# Shaping a minibinder against ribosomal protein uL24

Our target was uL24, a protein of the large ribosomal subunit from Burkholderia orbicola. Its binding site spanned strands and loops, with nonpolar patches flanked by charged side chains.

Here is the target: MNKIRKGDEVIVVTGKDKGKRGVVLAVGAEHVTVEGINLVKKHVKPNPMKGTTGGVEAKTMPLHISNVALVDANGKASRVGIKVEEGKKVRFLKTTGAVLSA

And here is the starting binder, a helical design of 69 residues: MSERMRRRARRLAEEFLREMGPSVEEAIEFTLFFLEYEAEHGADWSFGDEGVEDYVRELVRQIAEELAQ

Predicted starting complex, target first:
Amino acid sequence: MNKIRKGDEVIVVTGKDKGKRGVVLAVGAEHVTVEGINLVKKHVKPNPMKGTTGGVEAKTMPLHISNVALVDANGKASRVGIKVEEGKKVRFLKTTGAVLSA
Amino acid sequence: MSERMRRRARRLAEEFLREMGPSVEEAIEFTLFFLEYEAEHGADWSFGDEGVEDYVRELVRQIAEELAQ
Repeated sequence: MNKIRKGDEVIVVTGKDKGKRGVVLAVGAEHVTVEGINLVKKHVKPNPMKGTTGGVEAKTMPLHISNVALVDANGKASRVGIKVEEGKKVRFLKTTGAVLSA
Repeated sequence: MSERMRRRARRLAEEFLREMGPSVEEAIEFTLFFLEYEAEHGADWSFGDEGVEDYVRELVRQIAEELAQ
């Protein structure tokens, strides 16, 4: 069961973006893409076939999934626990006990 | 590129393409980014070898074509 899922709000807990928050856009086995986080400047060549003019663009790069944590209702980083409610496994935030939707 | 680096490049590309849904160009960029990141953070390869970008581009395109079938 994945502890972090698309649509979750996460906070970066280490690295250059520590303390920033964003919504998870995609999750893989080792990486996650978070809106507005890990922006890297990239020199983009013009591509007339795509209609792009090129230049320097900010690109959102994935993060290691271990570098983020879910954000609780108090704005704090929380670890995710798994428990069984009514015969179903559910995620919950260890800091607040709040149960997360799937 | 070393054999370990090639294997890692494939695993990264497969994760991005199968699970995270970027375009082919984005998957190439992500794969190159993490090969370099890992070289800087303890992996046993150097990222500066000539031909790495060309290799990764071809690899990602091949995997994307395989998945489209």

However plausible, the structures and binding effects that follow were computed, not measured.

At the start, the binder's first helix laid Glu15, Phe16 and Met20 against the target around His31, while binder Arg8 paired with target Glu30. Its second helix brought phenylalanines to target Val40, Met61 and Pro62. All the mutations were in the binder.

## 1. Glu19 to Asp, Phe33 to Tyr, His41 to Asn, Gln62 to Glu

As a result of these mutations, predicted affinity increased slightly, and all four were carried forward. The shorter Asp19 still touched target Gly28 but lost the hydrogen bond to the target's Ala29 backbone. Tyr33 kept a ring against target Val40 and Met61, and binder Glu26 gained a salt bridge to target Lys59. Binder positions 41 and 62 made no lasting contact. No single mutation could take the credit.

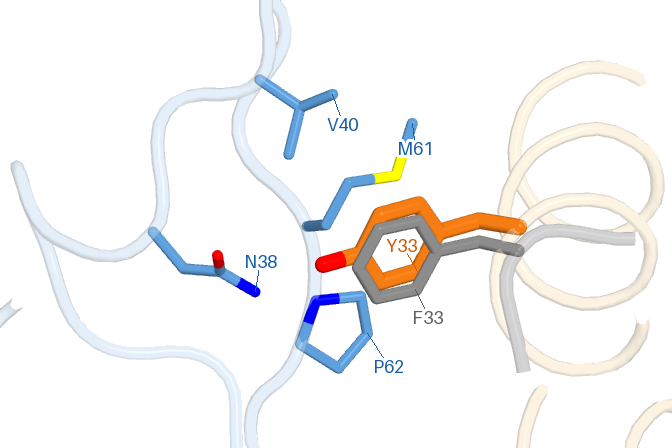
Phe33 to Tyr by target Asn38, Val40, Met61 and Pro62, with the old side chain gray, the new one orange and the target's residues blue. These views use one predicted model apiece and draw its polar contacts as dashes; the text counts only contacts that most of the models share.

## 2. Met5 to Phe, Ala27 to Gly, Tyr33 to Phe, Asn41 to Gln

In this variant, modelled recognition was poorer than in the running best. Phe33 only grazed the patch where tyrosine had rested, and binder Met20 slipped off target Val27 and Pro62. The other mutated positions lay outside the interface, though a flexible glycine may have destabilized the second helix.

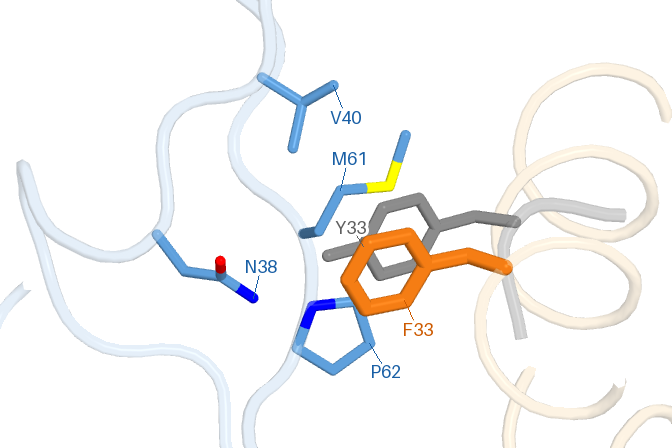
Tyr33 to Phe by target Asn38, Val40, Met61 and Pro62.

## 3. Phe34 to Thr

After Phe34 to Thr, the binder was predicted to bind slightly tighter, and it became the running best. The ring had touched target His31 and Pro62, whereas threonine reached only His31. Binder Phe30 newly met target Thr33, so a smaller side chain perhaps let the second helix settle better.

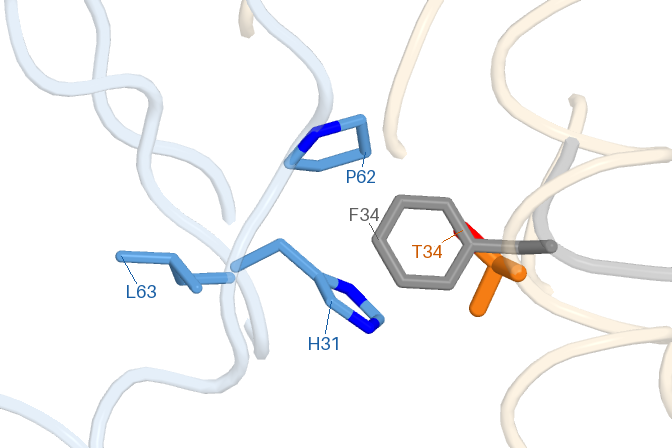
Phe34 to Thr by target His31, Pro62 and Leu63.

## 4. Glu26 to Asp, Asp49 to Glu

This mutant swapped the two acids, and computed binding was greatly diminished. Glu26 had brushed target Lys59, while Asp49 sat in a loop without a steady partner. The mutant could not be placed reliably on the target, so contacts offered no explanation.

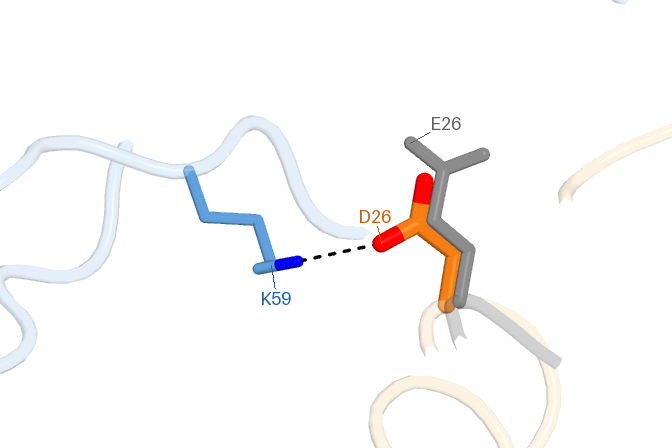
Glu26 to Asp by target Lys59.

## 5. Glu26 to Asp

With only Glu26 to Asp in place, the binder appeared to match the running best in predicted affinity, and the mutation was not kept. Asp26 formed a salt bridge with target Lys59, while binder Glu29 lost its bridge to target Lys42, perhaps an even trade. The previous drop therefore seemed to involve Asp49 to Glu, alone or in combination.

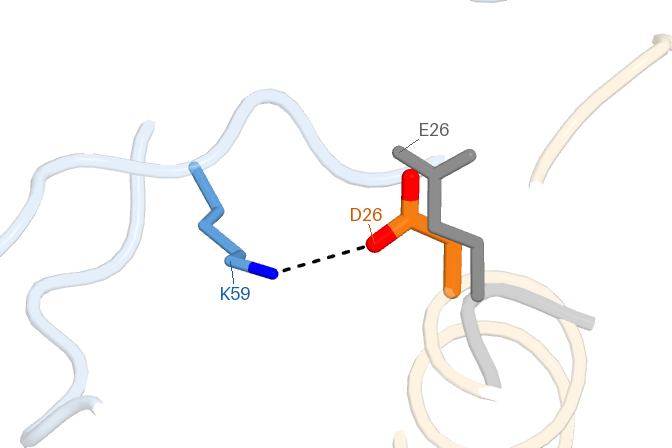
Glu26 to Asp by target Lys59.

## 6. Glu50 to Pro

The binder was altered by Glu50 to Pro. Its predicted grip stayed as it was, and so did the running best. Neither residue engaged the target, and the loop apparently tolerated a rigid proline, although binder Met20 lost touch with target Val27.

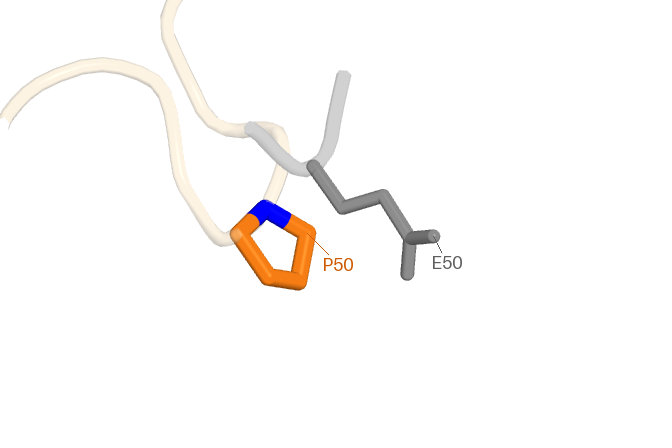
Glu50 to Pro, with no target residue near enough to draw.

## 7. Asp19 to Glu, Tyr33 to Phe, Gly48 to Leu, Glu62 to Gln

With these mutations, predicted affinity held, and none was retained. Glu19 regained the hydrogen bond to the target's Ala29 backbone. Phe33 kept its packing but lacked the hydroxyl with which Tyr33 by now bonded to target Asn38. Binder positions 48 and 62 stayed off the target, and new salt bridges elsewhere brought no net benefit.

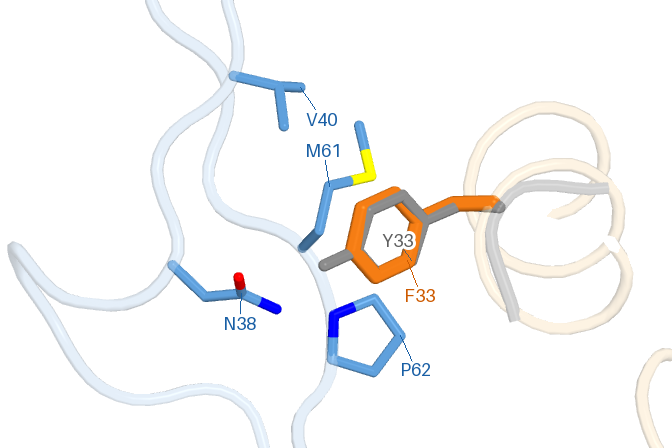
Tyr33 to Phe by target Asn38, Val40, Met61 and Pro62.

## 8. Met20 to Val, Glu26 to Tyr, Phe30 to Leu, Thr34 to Phe

In this variant, modelled recognition was far poorer than in the running best, and no trustworthy bound arrangement emerged. Consider what was replaced. Met20 had lain across target Ala26, Val27, Gly28, His31 and Val32, and Phe30 across target Thr33, Met61 and Pro62. Smaller side chains may have left those surfaces poorly covered, but the new rings at binder positions 26 and 34 could also have contributed.

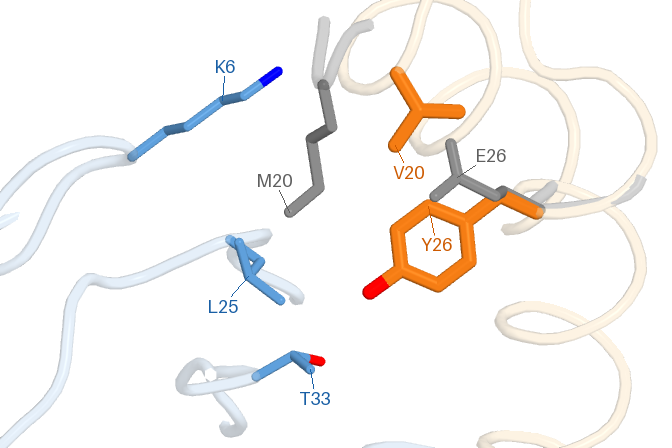
Met20 to Val and Glu26 to Tyr by target Lys6, Leu25 and Thr33, with the old binder laid onto the new pose.

## 9. Phe16 to Tyr, Met20 to Leu, Glu29 to Asp, Thr34 to Asn

This mutant changed the first and second helices together, and computed binding was diminished. Asp29 preserved the salt bridge to target Lys42. But Tyr16 and Leu20 lost their predecessors' contact with target His31, and Asn34 only skimmed it. Looser packing around that histidine was a plausible cause, even though binder Phe30 now reached it.

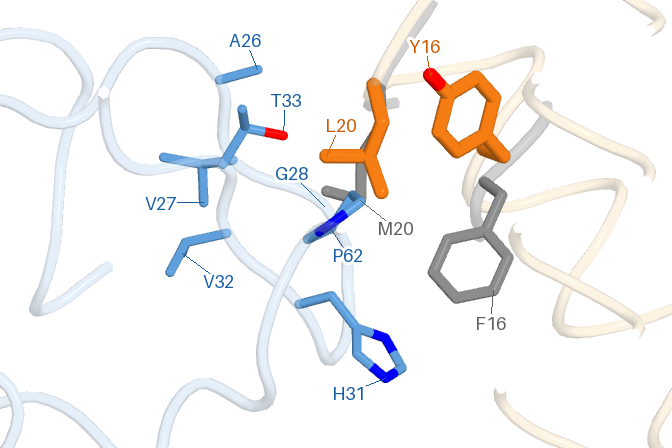
Met20 to Leu and Phe16 to Tyr by target Ala26, Val27, Gly28, His31 and Pro62.

## 10. Met20 to Phe

The binder was altered by Met20 to Phe. Its predicted grip was thereby loosened drastically, leaving no dependable placement. Here we had position 20 in isolation, and being hydrophobic was evidently not enough. Methionine's slender, flexible chain probably followed the target's surface in a way that a rigid ring could not.

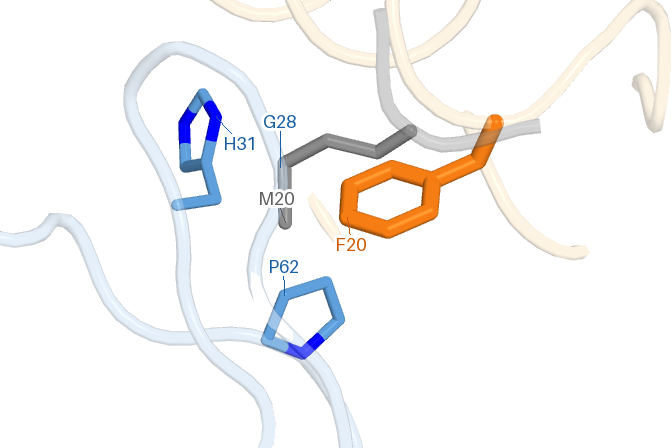
Met20 to Phe by target Gly28, His31 and Pro62, with the old binder overlaid on the new pose.

## 11. Tyr37 to Arg, Asp54 to Glu

With this pair in place, the binder was predicted to outbind the running best, and both were carried forward. Tyr37, in the second helix, had grazed target Asn67. Arg37 found no steady partner, and neither did either acid at position 54 in the third helix. The contacts did not explain the gain.

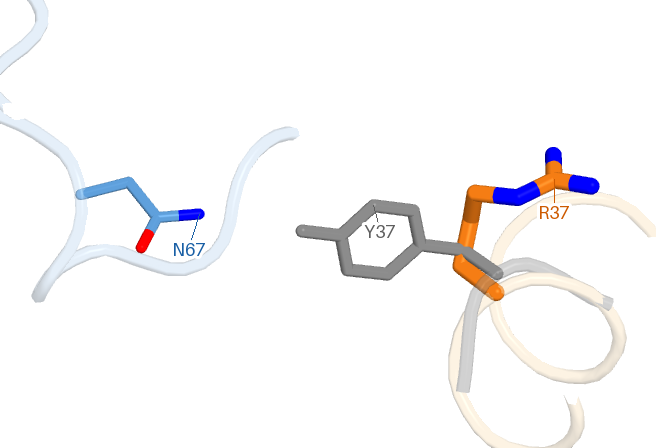
Tyr37 to Arg by target Asn67.

## 12. Tyr33 to Phe, Glu54 to Asp

Following these reversions, predicted affinity held, and the running best stood. Phe33 gave up the hydrogen bond to target Asn38 but rested against it and against target Val40 and Met61. This suggested that the ring mattered more than its hydroxyl.

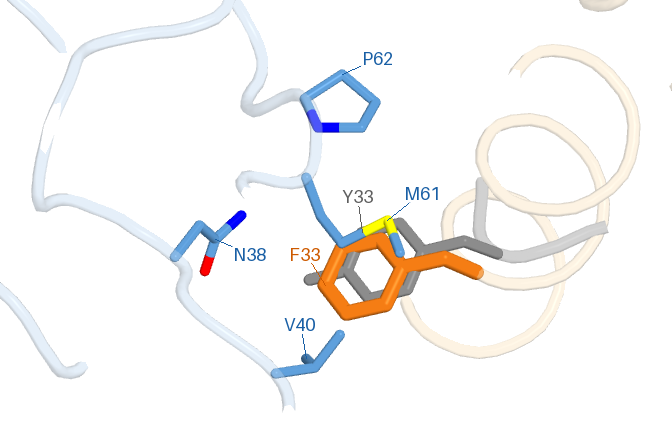
Tyr33 to Phe by target Asn38, Val40, Met61 and Pro62.

## 13. Arg8 to Val, Thr34 to Lys

In this variant, modelled recognition fell far below that of the running best, with no convincing complex. Valine could not replace Arg8's salt bridge to target Glu30, and lysine put a long, charged chain where threonine had nestled against target His31. Either mutation, or both, could have been responsible.

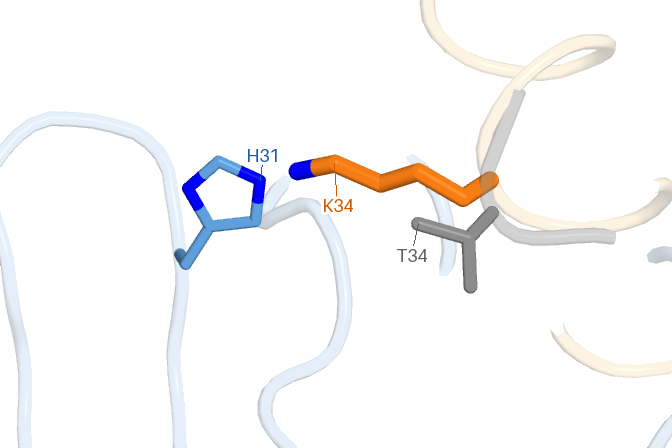
Thr34 to Lys by target His31, with the old binder superimposed on the new pose.

## 14. Met5 to Phe, Tyr33 to Phe, Thr34 to Met, Gly48 to Leu

After these mutations, the binder was expected to bind more loosely. Met34 touched target Pro62 as well as His31, much as the original phenylalanine had. Meanwhile, position 33 lost its hydrogen bond to target Asn38, and binder Glu26 its salt bridge to target Lys59. Phe5 and Leu48 stayed clear of the target. Renewed bulk at position 34 was one possible cause.

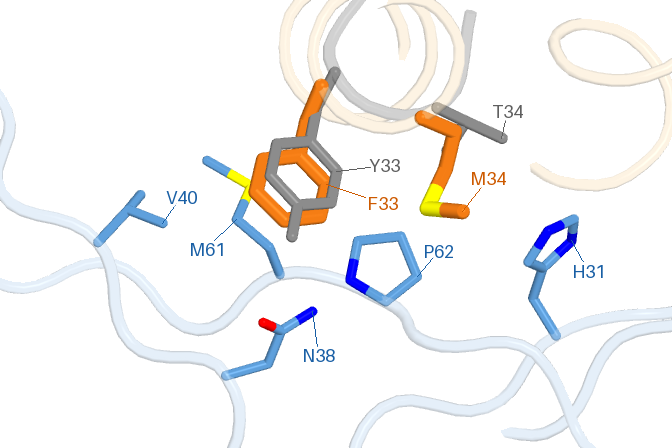
Tyr33 to Phe and Thr34 to Met by target His31, Asn38, Val40, Met61 and Pro62.

## 15. Pro22 to Val

This mutant carried Pro22 to Val; computed binding was enhanced, and it became the running best. Neither side chain, in the loop joining the first two helices, engaged the target. Yet binder Asp19 gained a hydrogen bond to the target's Ala29 backbone, and binder Glu29 a salt bridge to target Lys59. Releasing proline's backbone constraint may have let both helices seat better.

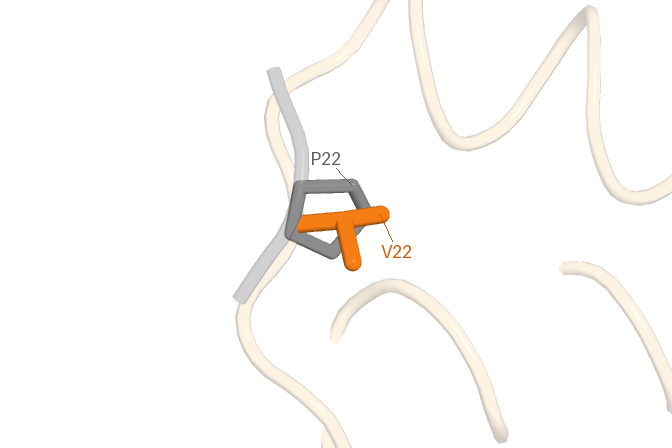
Pro22 to Val, with no target residue near enough to draw.

## 16. Glu15 to Pro

With Glu15 to Pro in place, the binder appeared to match the running best in predicted affinity, and proline was not adopted. Glu15 had hydrogen-bonded to the target's backbone from Ala29 to His31, and to that histidine's side chain. Pro15 merely leaned on target Ala29, and binder Asp19 and Met20 also lost contacts. Why those losses cost so little remained unexplained.

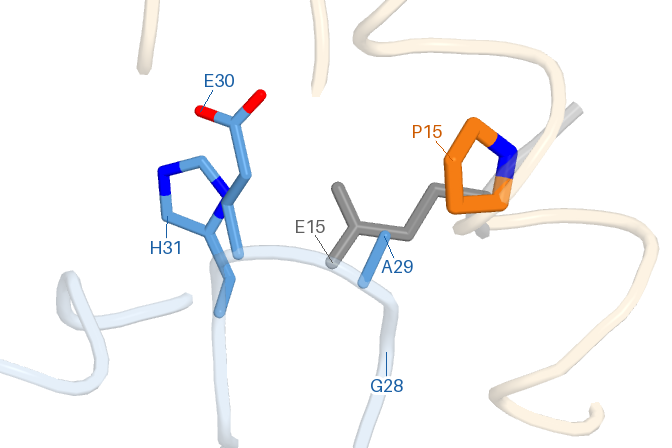
Glu15 to Pro by target Gly28, Ala29, Glu30 and His31.

## What this target wanted

The best design overall was mutant 15: MSERMRRRARRLAEEFLRDMGVSVEEAIEFTLYTLEREAENGADWSFGDEGVEEYVRELVREIAEELAQ

It carried Glu19 to Asp, Pro22 to Val, Phe33 to Tyr, Phe34 to Thr, Tyr37 to Arg, His41 to Asn, Asp54 to Glu and Gln62 to Glu. Its predicted binding was far better than the starting design's, with moderate confidence in the modelled interface.

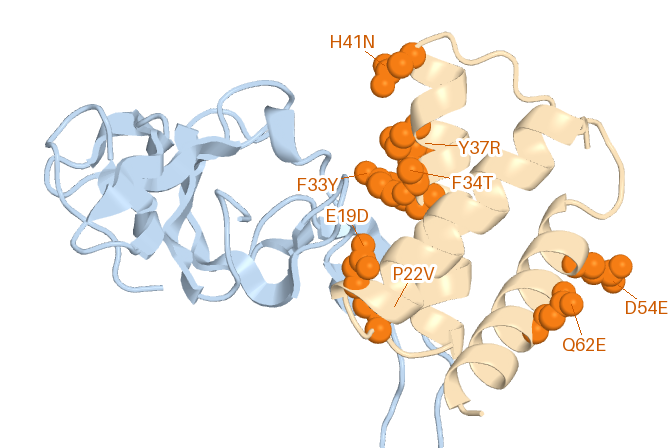
The whole final complex, with the target pale blue, the binder pale orange and side chains that differ from the start as orange spheres.

So what should you take away? The predictions favored a nonpolar center on the binder: flexible Met20 against target Ala26 to Gly28, Phe16 and Phe30 around target Pro62, and an aromatic ring at 33 over target Val40 and Met61. Around it they favored complementary charges, with Arg8 facing target Glu30 and acids at 26 and 29 facing the target's lysines. Binder Glu15, for all its hydrogen bonds, appeared replaceable.

They also favored a small threonine at binder position 34, valine over proline at 22, and Arg37, which arrived together with Glu54. They disfavored phenylalanine at 20 and, with less certainty about the cause, combinations that shrank Met20 or Phe30, removed Arg8, or put a large or charged side chain at 34.